Researcher: The target is bacterial thioredoxin, a small redox protein. The site covers its active-site loop and the neighbouring loops and helices, and the binder is a nanobody.

Target: MGSSHVIEVNDLNFAQEVLQTDTPVLVDFSASWCAPCKRLAPIVDEIAAETAGEVKVVKLDVDASPEAAQRFGIRGLPTVVAFQKGEPVGRHVGLTNKKTLLALLGR

Starting nanobody: QVQLVESGGGLVRPGGSLRLSCAASGSISYIINMGWYRQAPGKQRELVARIIGGRSPEYADSVKGRFTISRDNAKNAVYLQMNSLKPEDTAVYYCNAADDGYIVFMYWGQGTQVTVSS

Here is the predicted structure of the unmutated complex.
């Protein structure tokens, strides 16, 4: 089951939701047909719930929204990119754990 | 490492037809997703059509009834038959594919120009 704390974004609102905020953002670049993405999703859901109000956790479907993926050089899925004040500050490619993803934001 | 090669683009008058082809080569594992995107000058790249595994093809609303995607799994190739072409179909068309692995890699072709004008 997905978490209501993860915000879905697309190429139309990516800049507003990810780049034009002071809130730290984790972006889960994913696709509905991507098996390892499905395995990462519960971990991303947990982070979103645990950091609500402090970190914005968003998910982007690279099939539906290829421009953001192209802009940030996303070639492998899943990829999580951390943003602070509109700048990418870390990334991880592939399945991983909660500790590694939080570390992208210094947490 | 996978390479995608597009062909079949060109200049055509409104109402005309073109057939795009794209073949994957190189060190290929199972390709789960193949499709076509396009990017017009000054616009964002958009999905045109795709096939994921054995599912029915998906199309952008703007091309339904005019474009047909097909796939030859034995050749790891995808085709786009474009009929009833309109000036708004003018764009660079990109072949896209994704494999099926522990990390899912996505591949893009270099693009082929389609120009529809009088």
């Amino acid at each position: 089951m997905g978490s209501s704390h993860v915000i879905e974004v697309n190429d139309l609102n990516f800049a507003q939701e990810v780049l034009q905020t002071d809130t730290p953002v984790l972006v889960d670049f994913s696709a509905s047909w991507c098996a390892p993405c499905k395995r990462l999703a519960p971990i991303v859901d947990e982070i979103a719930a645990e950091t609500a109000g402090e970190v914005k956790v968003v998910k982007l479907d690279v099939d539906a929204s290829p421009e953001a993926a192209q802009r940030f050089g996303i070639r492998g899925l899943p990829t999580v990119v951390a943003f602070q004040k509109g700048e990418p500050v870390g990334r991880h490619v592939g399945l991983t754990n909660k500790k590694t993803l939080l570390a992208l934001l210094g947490r | 490492q996978v390479q995608l090669v597009e062909s079949g683009g060109g200049l055509v008058r409104p109402g005309g037809s073109l057939r795009l082809s794209c073949a994957a080569s190189g060190s290929i594992s199972y390709i789960i997703n193949m499709g076509w995107y396009r990017q017009a000058p000054g616009k964002q790249r958009e999905l045109v059509a795709r096939i994921i595994g054995g599912r029915s093809p998906e199309y952008a609303d703007s091309v339904k009834g005019r474009f047909t995607i097909s796939r030859d799994n034995a050749k790891n190739a995808v085709y786009l038959q474009m009929n009833s072409l309109k000036p708004e179909d003018t764009a660079v068309y990109y072949c896209n594919a994704a494999d099926d692995g522990y990390i899912v890699f996505m591949y893009w072709g270099q693009g082929t120009q389609v120009t529809v004008s009088s």

Modeller: All the structures and effects on binding discussed here are computed, not measured. Numbering runs sequentially along each chain, without an antibody scheme.

Researcher: The first step is I103Y. Binder Ile103, in CDR3, rests against target Gly76, Val93 and Gly94. Is the variant predicted to bind more tightly?

Modeller: No, predicted binding is far weaker. No reliable pose emerges, so I can only suspect that tyrosine fits this patch poorly.

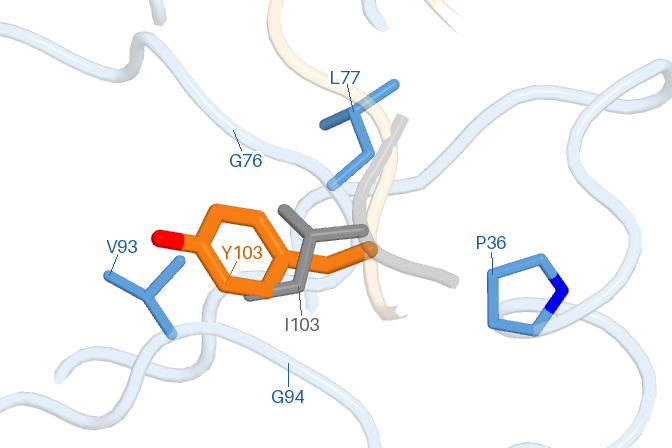
I103Y, with the old side chain gray, the new one orange, and target Pro36, Gly76, Leu77, Val93 and Gly94 blue. The close-ups each come from a single predicted structure, whose polar contacts are dashed; a bond that most other predictions lack is treated as absent in the text.

Researcher: What is your verdict on I32V with V104A? In CDR1, Ile32 touches target Trp33. In CDR3, Val104 meets target Trp33, Cys34 and Pro36, and forms a backbone hydrogen bond with Leu77.

Modeller: Unfavourable; predicted binding goes down. The pose is uncertain. Both substitutions remove nonpolar surface, but their effects cannot be separated here.

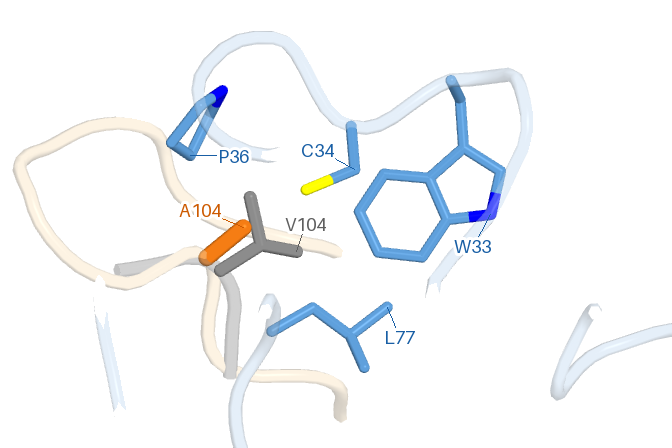
V104A beside target Trp33, Cys34, Pro36 and Leu77.

Researcher: How would you describe the impact of R50S? Arg50, in CDR2, forms a salt bridge with target Asp63.

Modeller: Negligible, the prediction suggests, so Arg50 stays. Serine makes no lasting contact, which implies the bridge adds little.

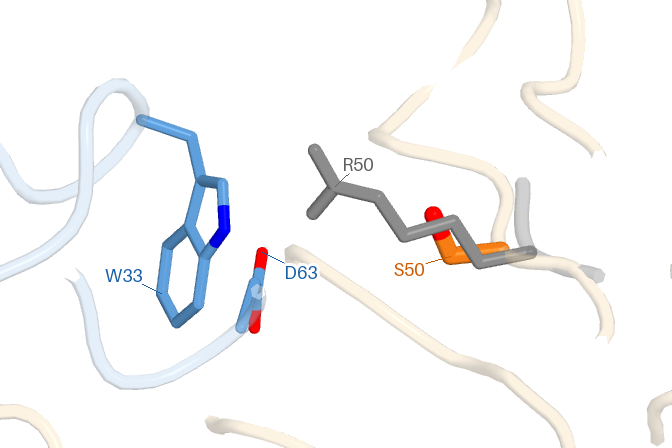
R50S beside target Trp33 and Asp63.

Researcher: Is I32E with G101S expected to bind more tightly? Binder Ile32 touches target Trp33, while Gly101, in CDR3, grazes target Pro36.

Modeller: No, it is expected to bind more weakly. Glu32 leaves Trp33, and Ser101 still grazes Pro36. Binder Arg50 and Met106 gain contact with Trp33, but framework Tyr37 loses its hydrogen bond to the backbone of target Asp63, and framework Trp108 leaves target Pro66. Either substitution could be responsible.

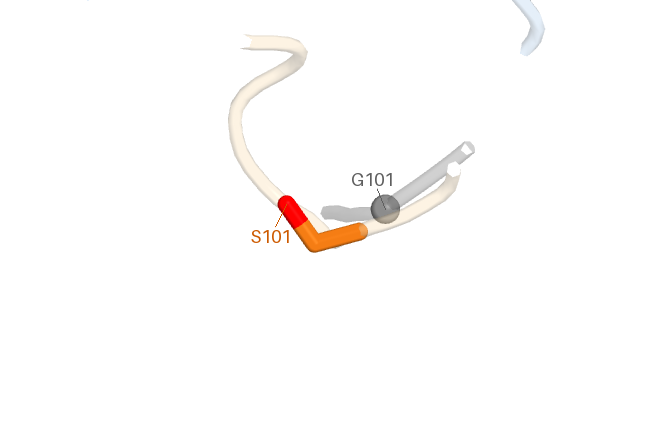
G101S, with no target residue near enough to draw.

Researcher: Your verdict on G101K, replacing that same glycine near target Pro36?

Modeller: Strongly unfavourable; computed binding falls sharply, with no dependable pose. Glycine allows backbone shapes that other residues resist, and the loop may need one.

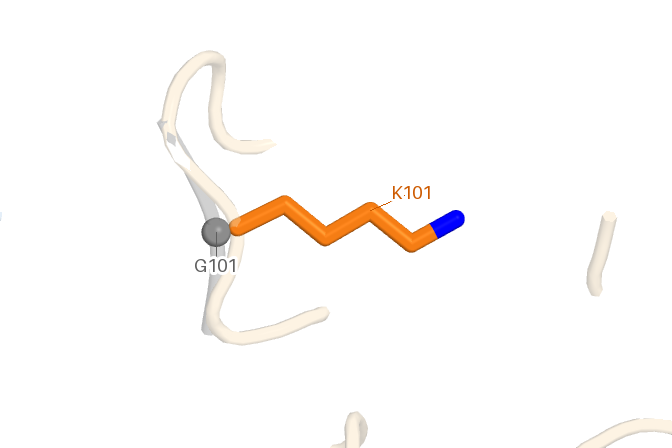
G101K, with no target residue within drawing range.

Researcher: What is the impact of Y102K with M106L, both in CDR3? Tyr102 brushes target Pro36, Leu77 and Leu95. Met106 lies against target Val62, Ile74, Arg75 and Leu77, bonding backbone to backbone with Arg75.

Modeller: Positive, by prediction, and the pair becomes the running best. Lys102 brushes Pro36 and Leu77, while Leu106 keeps only the backbone bond and the Leu77 packing. These contacts do not explain the gain, and neither substitution can claim it alone.

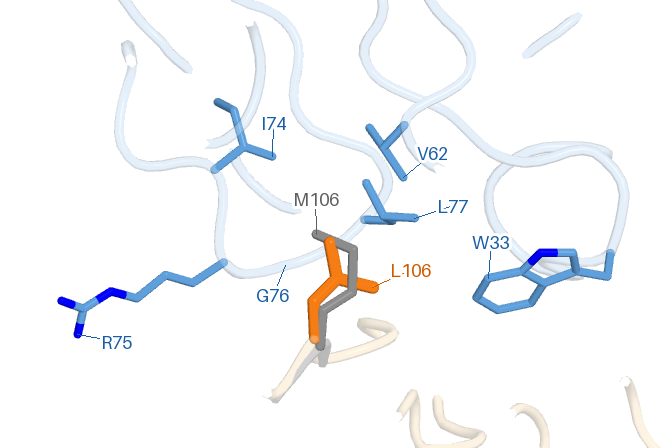
M106L among target Trp33, Val62, Ile74, Arg75, Gly76 and Leu77.

Researcher: Is I103L predicted to bind more tightly than that running best? Binder Ile103 covers target Gly76, Val93 and Gly94.

Modeller: No, predicted binding is much weaker. Leucine keeps Gly76 and Val93 but trades Gly94 for target Leu77. The two side chains are isomers, so shape probably matters here beyond hydrophobicity.

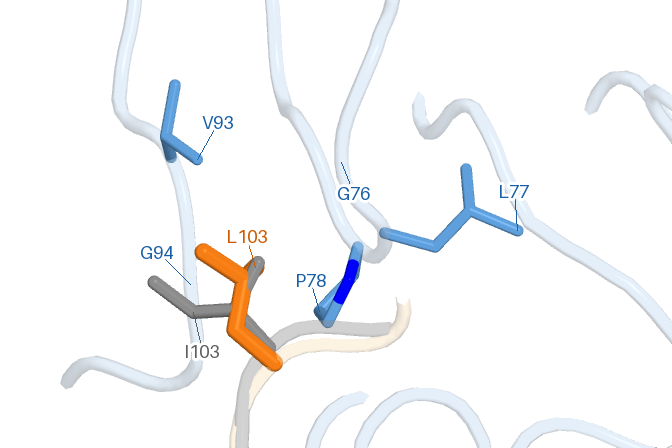
I103L against target Gly76, Leu77, Pro78, Val93 and Gly94.

Researcher: What verdict does G101S get alone, at the glycine skimming target Pro36?

Modeller: Very unfavourable; modelled binding drops steeply. Serine skims Pro36 too, but binder Tyr37 again loses its bond to the backbone of target Asp63, and binder Trp108 leaves target Pro66. A change in the loop may shift how the whole nanobody sits.

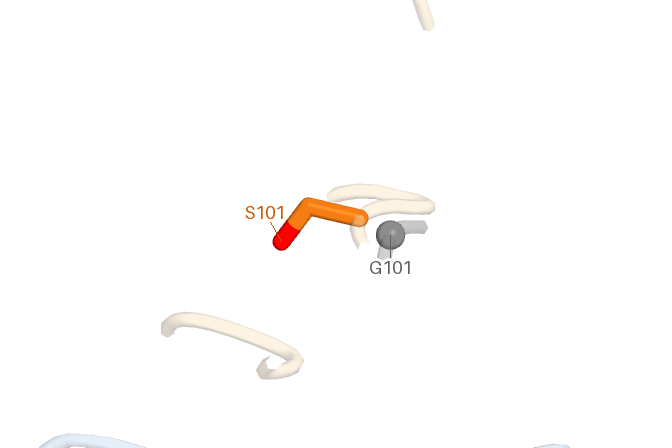
G101S, with no target residue close enough to show.

Researcher: And the impact of I32V alone, shortening a side chain that touches target Trp33?

Modeller: Negative, the prediction says. Valine has no steady contact, and binder Tyr37 loses both target Pro66 and its bond to the Asp63 backbone. Isoleucine's extra carbon seems to supply the reach to Trp33.

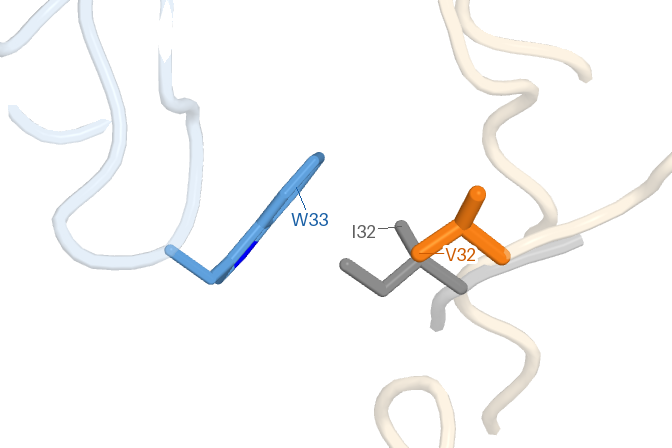
I32V beside target Trp33.

Researcher: Ile52, in CDR2, also meets target Trp33. Is I52F expected to tighten binding?

Modeller: Yes, expected binding is tighter, and Phe52 joins the running best. It keeps the Trp33 contact, which binder Arg50 now shares, although binder Tyr37 loses its bond to the backbone of target Asp63. An aromatic ring plausibly offers tryptophan a broader packing surface.

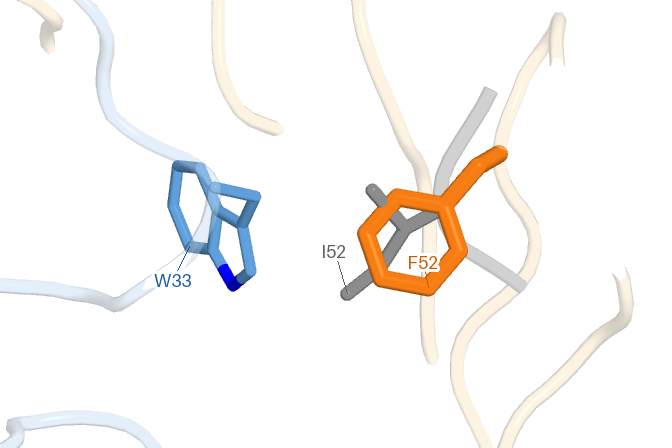
I52F next to target Trp33.

Researcher: Your verdict on I32P with I103Y? The first isoleucine touches target Trp33, the second target Gly76, Val93 and Gly94.

Modeller: Unfavourable; predicted binding falls a long way. Tyr103 keeps those partners, but Pro32 loses Trp33. Packing also disappears between binder Gln44 and target Glu67, and between binder Arg50 and target Asp63. Proline may distort CDR1, though tyrosine could share the blame.

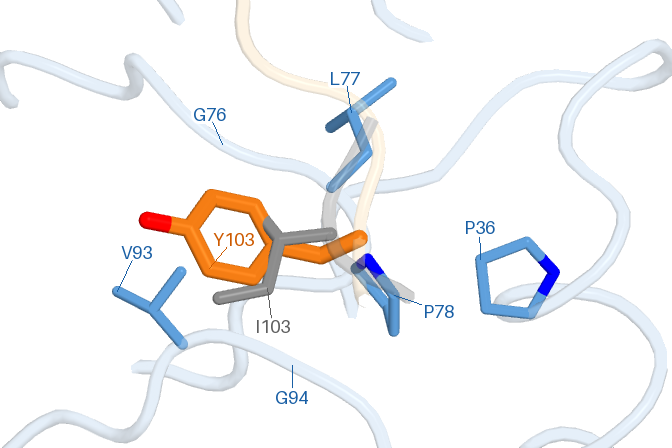
I103Y among target Pro36, Gly76, Leu77, Pro78, Val93 and Gly94.

Researcher: What impact does F52V with V104L have? Both original residues touch target Trp33, and Val104 also contacts target Cys34, Pro36 and Leu77.

Modeller: Strongly negative in the prediction, with no trustworthy pose. Losing the ring, crowding position 104, or both might explain it.

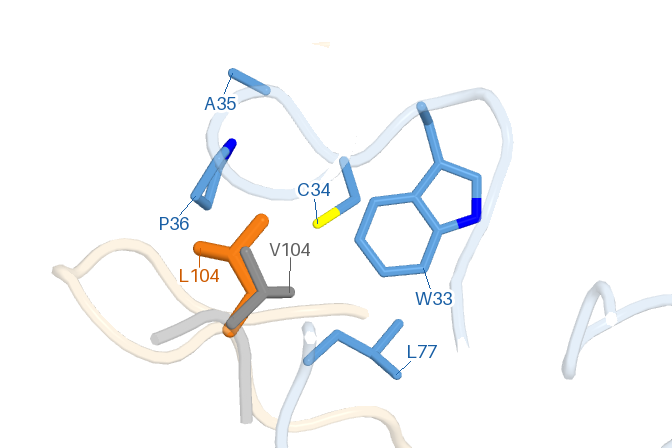
V104L near target Trp33, Cys34, Ala35, Pro36 and Leu77.

Researcher: Does V104A alone, trimming the valine against target Trp33, Cys34 and Pro36, give tighter modelled binding?

Modeller: No, modelled binding is far weaker. Alanine holds Trp33 and the backbone bond to target Leu77 but loses Cys34 and Pro36. Binder Leu106 picks up Trp33, while binder Gln44 stops packing against target Glu67. Valine's methyl groups probably fill space beside the active site.

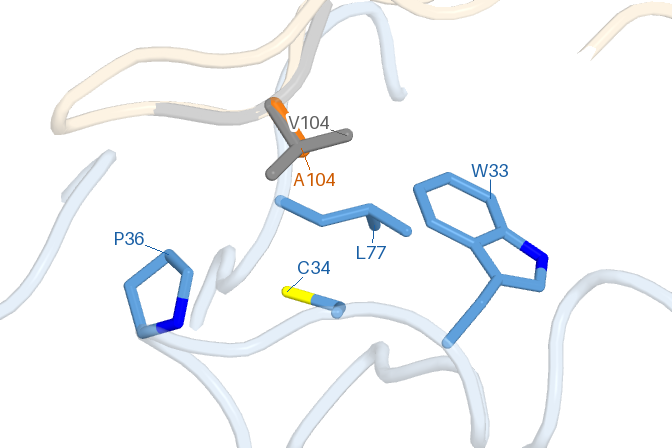
V104A against target Trp33, Cys34, Pro36 and Leu77.

Researcher: What is the verdict on F105L? Phe105, in CDR3, lies over target Gly76.

Modeller: Neutral; computed binding is flat, and Phe105 stays. Leucine only grazes target Arg75 and Gly76, so the ring appears to contribute little.

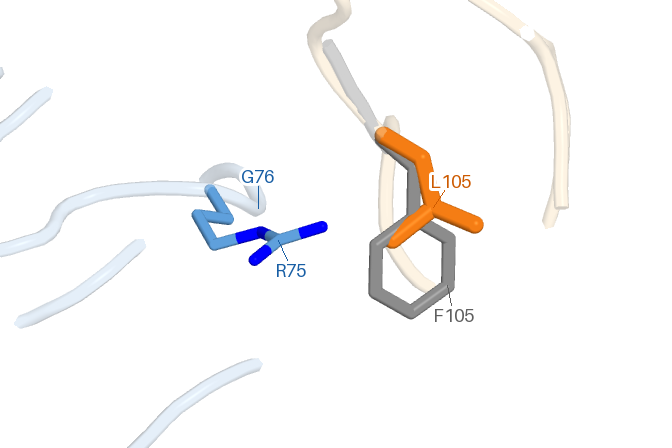
F105L beside target Arg75 and Gly76.

Researcher: How would you describe the impact of N33K? Binder Asn33, in CDR1, sits against target Trp33.

Modeller: Positive, according to the prediction, and it enters the running best. Lys33 keeps Trp33 and adds a salt bridge to target Asp63. Binder Tyr37 regains its bond to the Asp63 backbone, while binder Arg50 stops packing against Trp33 and Asp63. Lysine likely suits both neighbours, with a hydrocarbon stem for the ring and a positive tip for the acid.

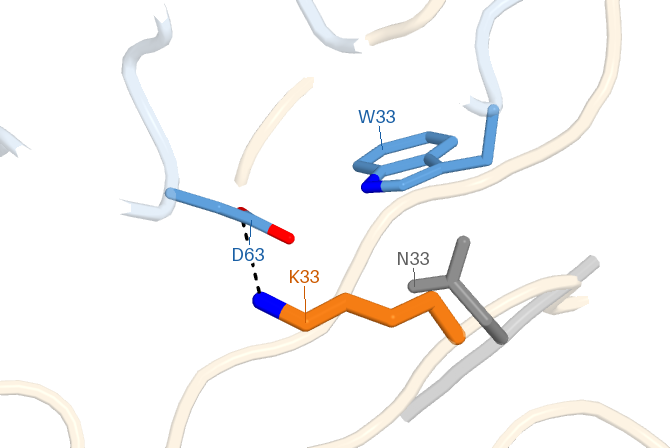
N33K with target Trp33 and Asp63.

Researcher: On this running best, is I103Y predicted to bind more tightly? The isoleucine still contacts target Gly76, Val93 and Gly94.

Modeller: No, predicted binding is weaker. Tyrosine loses Gly76, although binder Arg45 gains a hydrogen bond to target Gln70 and binder Val104 gains packing with target Leu77. Again, isoleucine's shape seems the better match.

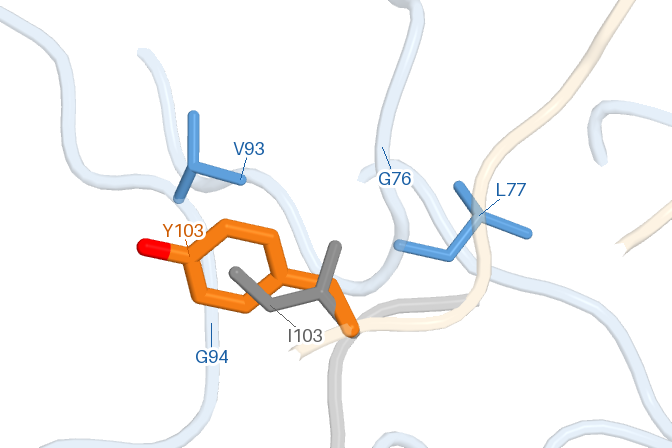
I103Y near target Gly76, Leu77, Val93 and Gly94.

Researcher: Your verdict on V104A with F105T? The valine meets target Trp33, Cys34 and Pro36, and the phenylalanine target Gly76.

Modeller: Unfavourable; expected binding goes down. Ala104 loses Cys34 and Pro36, Thr105 merely brushes target Arg75 and Gly76, and binder Leu106 gains Trp33. Its earlier result alone makes alanine the likelier cause.

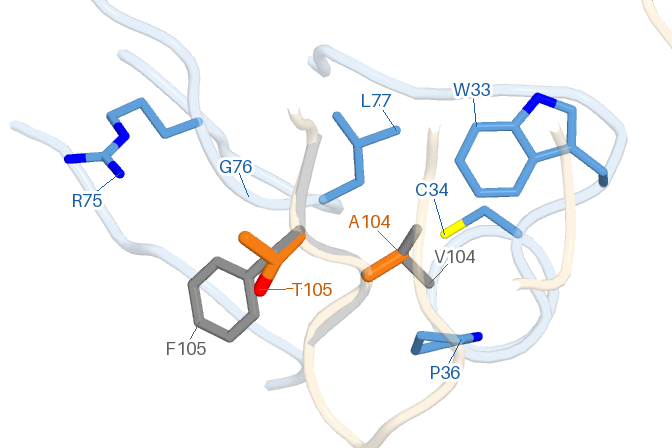
V104A and F105T with target Trp33, Cys34, Pro36, Arg75, Gly76 and Leu77.

Researcher: What is the impact of I103Y with V104A? The isoleucine covers target Gly76, Val93 and Gly94, and the valine target Trp33, Cys34 and Pro36.

Modeller: Very negative, as computed. Tyr103 loses Gly76 and Ala104 loses Pro36. Binder Arg45, Phe105 and Leu106 gain contacts with target Gln70, Arg75 and Trp33, respectively, but these apparently cannot replace a close fit in CDR3.

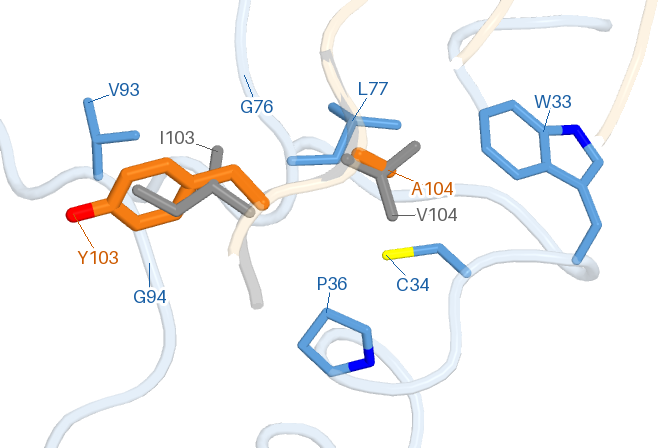
I103Y and V104A with target Trp33, Cys34, Pro36, Gly76, Leu77, Val93 and Gly94.

Researcher: Does G101L, at the glycine just touching target Pro36, tighten predicted binding?

Modeller: No, predicted binding weakens. Leucine hardly reaches Pro36 either, so contacts offer no explanation. As with serine and lysine, the loop may miss glycine's flexibility.

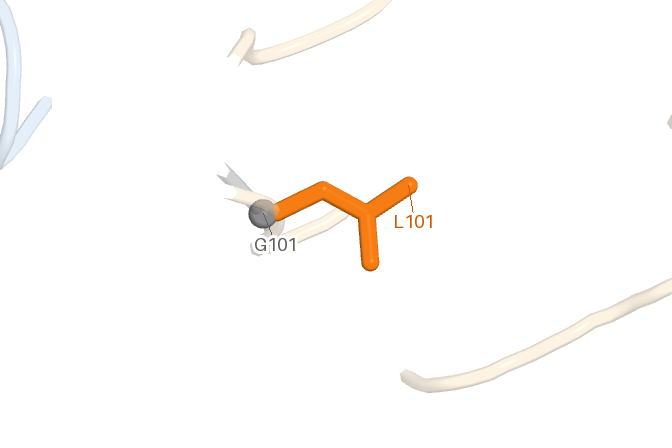
G101L, with no target residue near enough to appear.

Researcher: Which design is best overall?

Modeller: The one carrying N33K, I52F, Y102K and M106L. It is predicted to bind far better than the start, with a confidently modelled interface.

Its sequence: QVQLVESGGGLVRPGGSLRLSCAASGSISYIIKMGWYRQAPGKQRELVARIFGGRSPEYADSVKGRFTISRDNAKNAVYLQMNSLKPEDTAVYYCNAADDGKIVFLYWGQGTQVTVSS

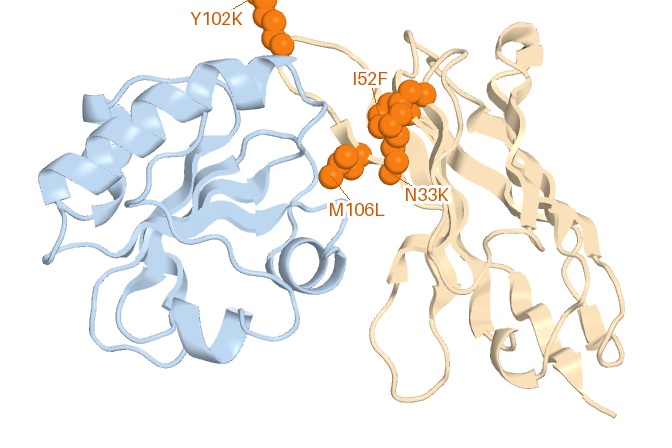
The final complex, with the target pale blue, the binder pale orange and side chains that differ from the start as orange spheres.

Researcher: What does this target want from a binder?

Modeller: The predictions favour surrounding target Trp33 with binder Ile32, an aromatic ring at 52 and a lysine at 33 that also reaches target Asp63. In CDR3, they favour the beta-branched, nonpolar Ile103 and Val104, with backbone hydrogen bonds from positions 104 and 106 to target Leu77 and Arg75. Lys102 and Leu106 are supported only as a pair. Framework Tyr37, Gln44, Arg45 and Trp108 cover the area around target Asp63, Pro66 and Glu67, though no substitution tests them.

Binder position 50 tolerates serine, and 105 tolerates leucine. The predictions argue against replacing Gly101, shortening Ile32 or Val104, or putting leucine or tyrosine at 103.